The starting design is an antibody Fv directed at a secreted protein from Paracoccaceae. Its heavy chain (HC) and light chain (LC) are each numbered sequentially, and residues without a chain label belong to the target.

Target: MWKAPIAAALAALLFSPAHAADWISEDGFVVHQTGPASFEVPWRGRSAVRDFWCAAGSYVRYELNLPGTTRVYRTSAVPRRSGQAMRFSLSPANAQPTGLAVIGSPKGLRAAHAVTFCDR

Starting design: VH: EVKLQESGGGLVQPGGSLKLSCATSGFDFSEYGMYWVRQTPEKRLEWVAYISRNGNYQYYPDTVKGRFTISRDNAKNTLYLQMSRLKSEDTAMYYCARRGEYFSMAYWGQGTTVTVSS VL: DIVLTQSPSSLSASLGDTITITCHASQNIDDFLSWYQQKPGNIPKLLIYKASSLQTGVPSRFSGSGSGTGFTLTISSLQPEDIATYYCQQGFDRPWTFGGGTKLEIK

Predicted starting complex, target first:
Amino acid sequence: MWKAPIAAALAALLFSPAHAADWISEDGFVVHQTGPASFEVPWRGRSAVRDFWCAAGSYVRYELNLPGTTRVYRTSAVPRRSGQAMRFSLSPANAQPTGLAVIGSPKGLRAAHAVTFCDR
Amino acid sequence: EVKLQESGGGLVQPGGSLKLSCATSGFDFSEYGMYWVRQTPEKRLEWVAYISRNGNYQYYPDTVKGRFTISRDNAKNTLYLQMSRLKSEDTAMYYCARRGEYFSMAYWGQGTTVTVSS
Amino acid sequence: DIVLTQSPSSLSASLGDTITITCHASQNIDDFLSWYQQKPGNIPKLLIYKASSLQTGVPSRFSGSGSGTGFTLTISSLQPEDIATYYCQQGFDRPWTFGGGTKLEIK
Repeated sequence: MWKAPIAAALAALLFSPAHAADWISEDGFVVHQTGPASFEVPWRGRSAVRDFWCAAGSYVRYELNLPGTTRVYRTSAVPRRSGQAMRFSLSPANAQPTGLAVIGSPKGLRAAHAVTFCDR
Repeated sequence: EVKLQESGGGLVQPGGSLKLSCATSGFDFSEYGMYWVRQTPEKRLEWVAYISRNGNYQYYPDTVKGRFTISRDNAKNTLYLQMSRLKSEDTAMYYCARRGEYFSMAYWGQGTTVTVSS
Repeated sequence: DIVLTQSPSSLSASLGDTITITCHASQNIDDFLSWYQQKPGNIPKLLIYKASSLQTGVPSRFSGSGSGTGFTLTISSLQPEDIATYYCQQGFDRPWTFGGGTKLEIK
């Protein structure tokens, strides 16, 4: 149902209550806003850590329309257990390691970098 | 073999409209974001439009925002650019390109020329 | 907008030479820089992405380096087919922008 996002966007404009609407990434990941600066990405089967970062980065860049310099922090524990969502925040409070061994960075990714995990 | 082929260019008067097409083959079109990029007569390269792989997100620079519309038909493996209210500074060779890693432009089409003159 | 300034604008070198072309970004773009080759009468072709990663099928005599605001493209052992204009492009933030190009001629 590739056309649903257009209809959902129109419905969100017309009939949204005061709630954060779920966002669906171009890879079909759901992103659920959980606070003013926080959101989570539910598990959807066969998901690697990088896939959650792709969804998070895409949400920040495409839906929130924030600059590539915006830092995105993982707030859910490492390691992620099977079936668990990954949680994120734009605030460094309660930041966890990214779970990305290749990067070796301490915490957080710039949104521009997070989106590169969507690269094929 | 990745192939991209633009069509639909031509001569148009200022204020006119034109719709470009980019036919693709040799890869799964629905898996890639796509660009339109133009090259001016002075050989300057300018990004003109971007569309996400599912078609839900489109971006434009301020120079064309509100006048150009990018779209895609994944069932036909075809990318489009609708251009309206054309200006002389829109005169260029127009390329489609496939998004590569780090928002590079990995594969380019052959180009189609748009000339806007009175 | 992120402005990319290429230097030099044109360059003349001999076969077998090693040359460098620079690209300066007006703000930090990490390693989100790509390089393109456009031979006369031809379309642009991606050479390097992520500042230093060689695109498939590109000869190893092409290399890229840099991060942040300063980047270089190095071409060693110049060949006749390297006659082209070279462009840098940043993928860090919208609008995506290109450098002004460096025209390479071989004596």

HC CDR2 lies against W23, Y62 and the acidic loop residues E26 and D27, while HC CDR3 reaches V115, T116 and D119. LC CDR1 and CDR3 cover helical A112 and H113 and form salt bridges with R110 and R61. All structures and binding outcomes here come from prediction, not measurement. Each mutant is made from, and compared with, the best design so far, called the reference.

## Mutant 1

HC S52R and R53K are combined with LC N28V. HC S52 grazes E26, HC R53 forms salt bridges with E26 and D27, and LC N28 only brushes R110.

The result is a large predicted loss. HC R52 pairs with E26 and packs against Y62, HC K53 keeps the D27 bridge, and LC V28 remains peripheral. HC Y57 loses its packing on Y62, so the arginine may crowd its neighbor in this pose.

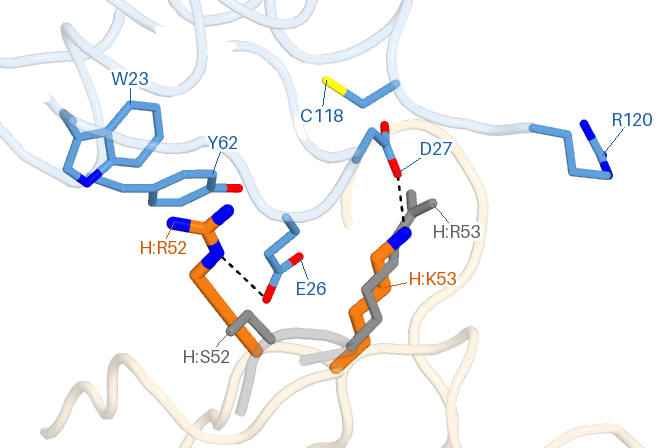
HC R53K and S52R near E26, D27 and Y62, with old side chains gray, new ones orange and target residues blue. Here and below, any dashes link polar atoms that lie close in one sampled model; the text counts only contacts that most of the models share.

## Mutant 2

The swaps are HC Y50E, HC R53L and LC R94K. HC Y50 lightly touches Y62, HC R53 pairs with E26 and D27, and LC R94 hydrogen-bonds to N65.

This mutant scores far below the reference and has no reliable pose. Removing a positive charge and adding a negative one may suit the acidic loop poorly, though the swaps cannot be separated.

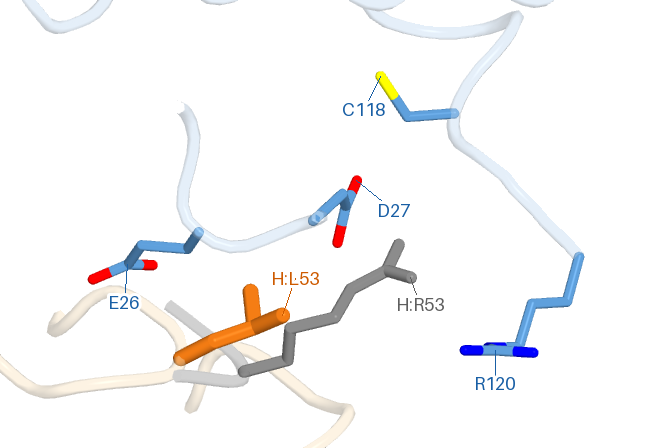
HC R53L beside E26, D27 and R120.

## Mutant 3

LC F32N replaces a CDR1 ring that packs against A112, H113 and T116.

The swap is computed to be strongly unfavorable, leaving the binder's placement uncertain. A small polar amide probably cannot supply the nonpolar contact that this helix face needs.

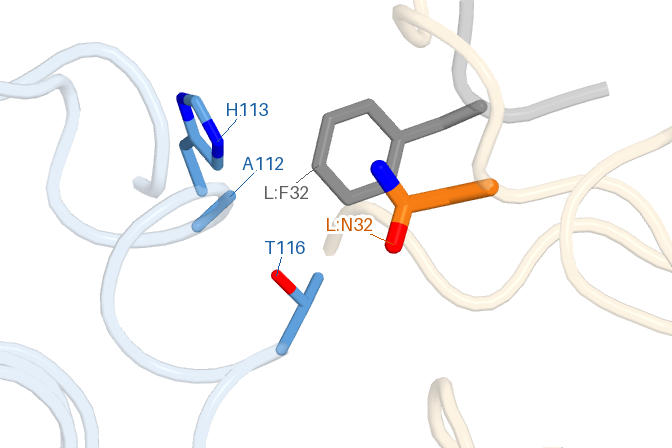
LC F32N facing A112, H113 and T116.

## Mutant 4

HC Y59W accompanies LC D30F and D93K. HC Y59 rests on Y62, LC D30 pairs with R110, and LC D93 pairs with R61 and hydrogen-bonds to the G68 backbone.

A large predicted loss follows, with no dependable model of the complex. Both aspartate salt bridges are forfeited, and a lysine would face R61, so lost charge complementarity is a plausible cause.

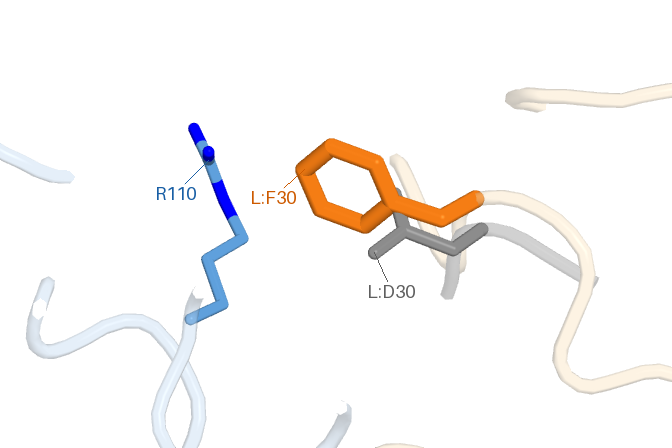
LC D30F next to R110.

## Mutant 5

Here HC S52Q and Y102Q join LC F32Y. HC S52 is marginal to E26, HC Y102 packs on T116 with a backbone hydrogen bond to D119, and LC F32 covers A112, H113 and T116.

The combination scores well below the reference, and its pose is unresolved. Losing one ring and adding a hydroxyl to another may make the surface facing the helix too polar.

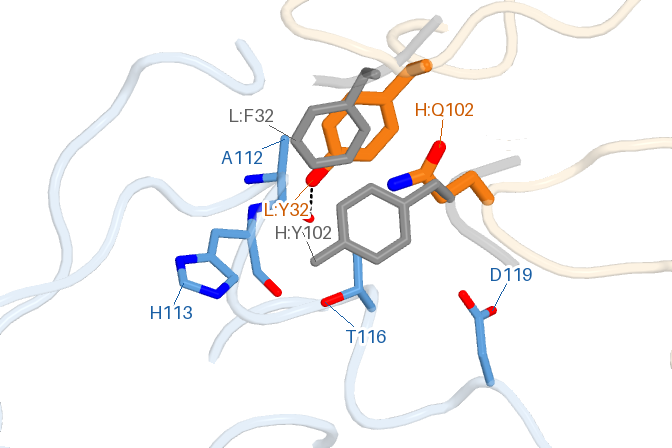
LC F32Y and HC Y102Q with A112, H113, T116 and D119.

## Mutant 6

This mutant carries HC Y32R, HC N54F and LC N28L. HC N54 packs against E26, while HC Y32 and LC N28 just reach R120 and R110, respectively.

Together the swaps are computed to be highly unfavorable, and no trustworthy pose emerges. An arginine near R120 or a bulky ring beside E26 could be responsible, but the contacts do not settle it.

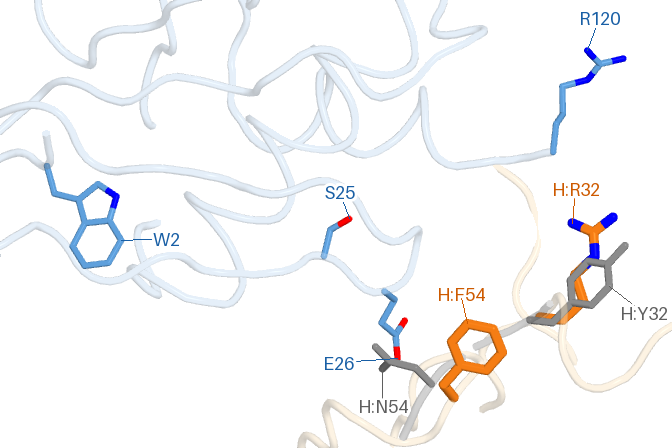
HC N54F and Y32R near E26 and R120.

## Mutant 7

HC F29I is tested with HC R53K and LC N28V. HC F29, in CDR1, has no stable target contact; HC R53 bridges to E26 and D27, and LC N28 skims R110.

The outcome is a predicted gain, and all three swaps enter the reference. HC K53 keeps the D27 bridge and hydrogen-bonds to E26 through its backbone, while LC D30 gains a hydrogen bond to H113. HC I29 still makes no steady contact, and LC V28 very little. Mutant 1 differs only in having HC S52R instead of F29I, so its loss presumably reflects that arginine, the absence of the isoleucine, or both.

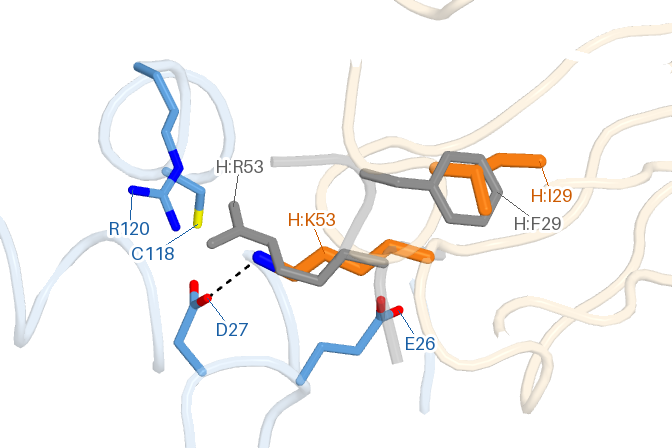
HC R53K and F29I, shown with E26, D27 and R120.

## Mutant 8

The LC receives V28Y, D30H and R94D. LC V28 grazes R110, LC D30 engages R110 and H113, and LC R94 hydrogen-bonds to N65 near the like-charged R61.

The mutant falls far below the reference in the prediction and lacks a reliable pose. Any benefit from an acid near R61 may be outweighed by losing the R110 salt bridge or the N65 bond.

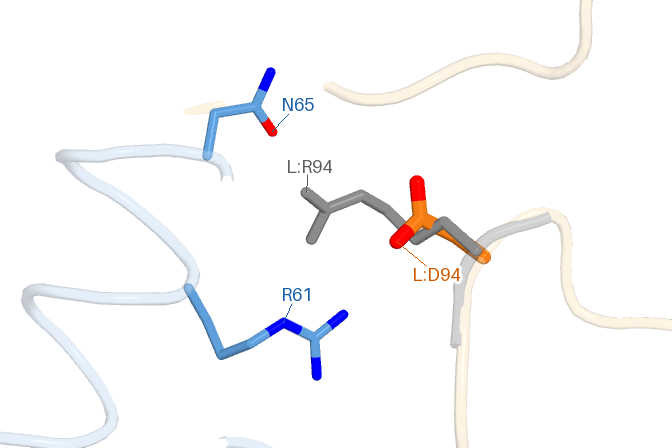
LC R94D near R61 and N65, with the mutant overlaid on the reference pose.

## Mutant 9

Serine is introduced through HC Y57S, HC Y102S and LC R94S. HC Y57 packs on W23 and Y62 and hydrogen-bonds to W23, HC Y102 contacts T116 and D119, and LC R94 bonds to N65.

The predicted loss is large, and the binder cannot be placed with confidence. Shortening three contacting side chains at once probably removes too much surface.

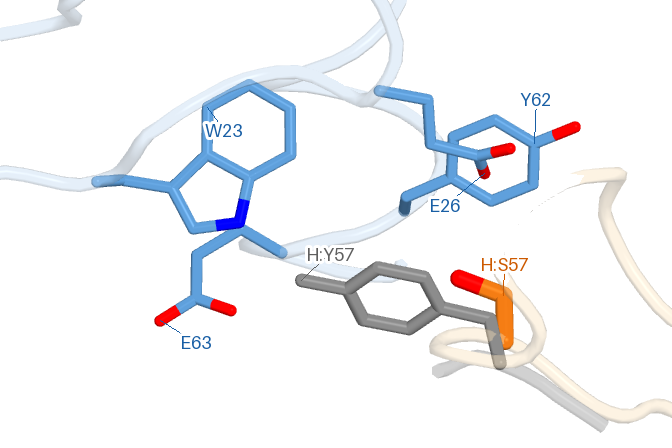
HC Y57S near W23, E26 and Y62, with the mutant overlaid on the reference pose.

## Mutant 10

HC CDR2 takes S52Y, N54G and Y57N. In the reference, HC S52 and the HC N54 backbone hydrogen-bond to E26, and HC Y57 lies against W23 and Y62.

This set is computed to be very unfavorable, with no settled pose. Added bulk at HC 52, a more flexible backbone and a missing ring may together disrupt the loop's fit.

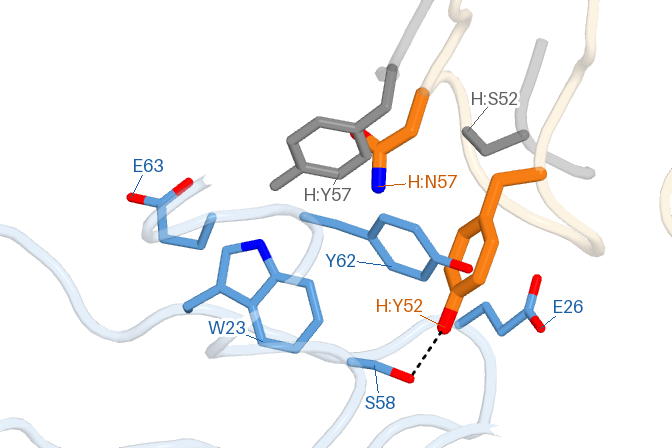
HC Y57N and S52Y among W23, E26 and Y62.

## Mutant 11

LC F32L exchanges the ring lying on A112, H113 and T116 for a branched aliphatic side chain.

This single swap gives a large predicted gain and is carried forward. LC L32 packs only on H113, and the binder shifts. HC K53 gives up its E26 packing and D27 bridge to contact D119, HC Y50 gains a hydrogen bond to D119, and HC S52 loses its bond to E26. Leucine, smaller than phenylalanine but nonpolar unlike asparagine, likely lets the whole Fv seat differently.

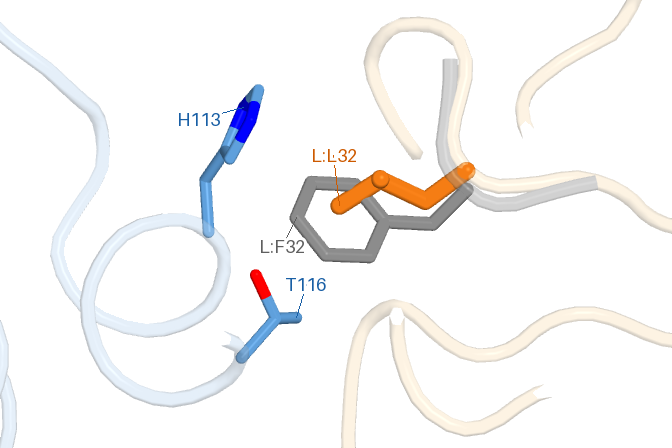
LC F32L beside H113 and T116, with the earlier binder overlaid on the mutant's pose.

## Mutant 12

HC K53A and Y57S are paired with LC L32I. HC K53 contacts D119 and the R120 backbone, HC Y57 now packs on E26, and LC L32 rests on H113.

The mutant scores about level with the reference, which is retained. HC A53 preserves the backbone hydrogen bond to D119, HC S57 hydrogen-bonds to E26, and LC I32 still packs on H113. These positions appear tolerant in the shifted pose, although opposing effects could cancel.

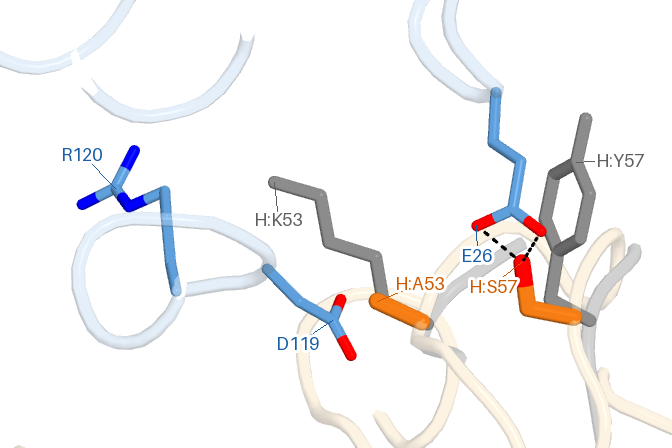
HC K53A and Y57S with E26, D119 and R120.

## Mutant 13

HC S52R and G55T are made alongside LC Q55H. HC S52 now only brushes D119, and neither HC G55 nor LC Q55 steadily touches the target.

The mutant scores above the reference and replaces it. HC R52 forms salt bridges with E26, D27 and D119, and HC R99 gains packing on D119. HC T55 grazes E26, while LC H55 has no steady contact. The arginine is the likeliest contributor, though it is not tested alone. Its different fate in mutant 1 suggests that it needs the shifted pose to reach the whole acidic cluster.

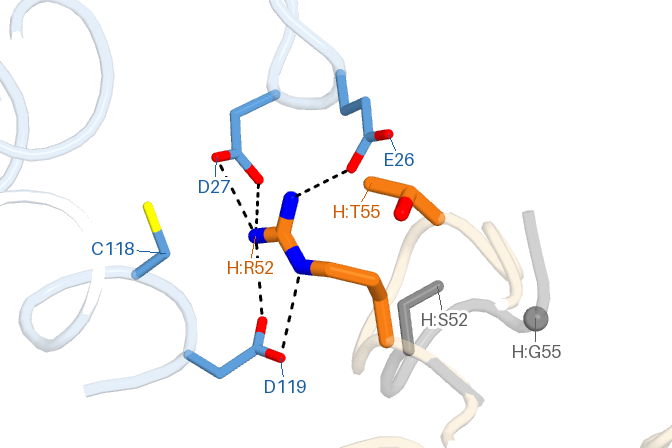
HC S52R and G55T near E26, D27 and D119.

## Mutant 14

Leucine is introduced through HC F103L, LC V28L and LC R94L. HC F103 packs on V115 and T116, LC V28 on R110, and LC R94 on Y62, to which it also hydrogen-bonds.

A large predicted loss results, without a credible pose, and the reference stands. Leucine cannot form the side-chain bond to Y62 and may cover the helix less well than the ring, but no single swap can be blamed.

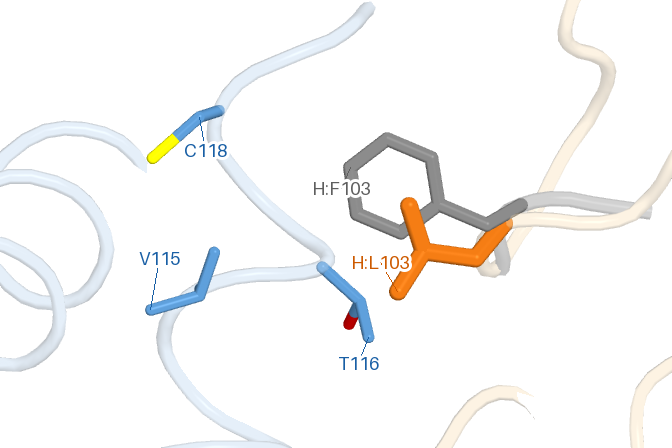
HC F103L against V115, T116 and C118.

## The resulting design

Mutant 13 is the best design overall, scoring far above the start with a confidently predicted interface. It carries HC F29I, S52R, R53K and G55T, and LC N28V, F32L and Q55H.

Final design: VH: EVKLQESGGGLVQPGGSLKLSCATSGFDISEYGMYWVRQTPEKRLEWVAYIRKNTNYQYYPDTVKGRFTISRDNAKNTLYLQMSRLKSEDTAMYYCARRGEYFSMAYWGQGTTVTVSS VL: DIVLTQSPSSLSASLGDTITITCHASQVIDDLLSWYQQKPGNIPKLLIYKASSLHTGVPSRFSGSGSGTGFTLTISSLQPEDIATYYCQQGFDRPWTFGGGTKLEIK

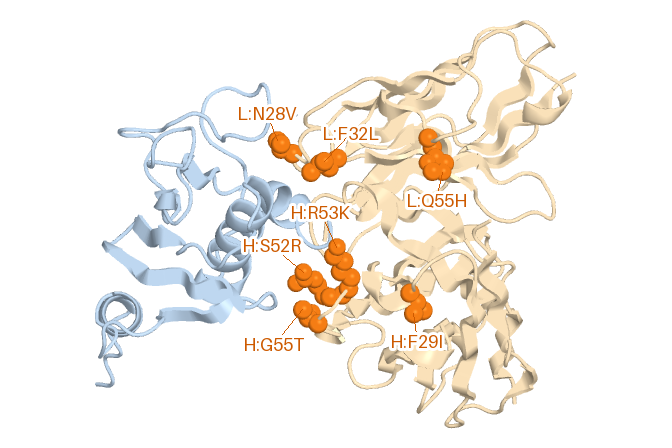
The final complex, with the target pale blue, the binder pale orange and side chains that differ from the start as orange spheres.

The predictions favor a binder that matches the target's charged patches while covering the helix from A112 to F117 with nonpolar side chains. The acidic cluster of E26, D27 and D119 suits an arginine at HC 52 in the shifted pose, supported by HC Y50, Y59 and R99. Basic R110 and R61 suit the aspartates at LC 30 and 93, and Y62 takes a hydrogen bond from LC R94. On the helix, HC Y102 and F103 and LC F92 provide aromatic packing, whereas H113 is best met by a medium aliphatic residue at LC 32, the only position with an isolated predicted gain.

HC 53 and 57 appear to accept small side chains in the shifted pose. The predictions argue against a small polar residue at LC 32 and, less certainly because those swaps come in groups, against removing the LC aspartates, the HC CDR3 rings or LC R94.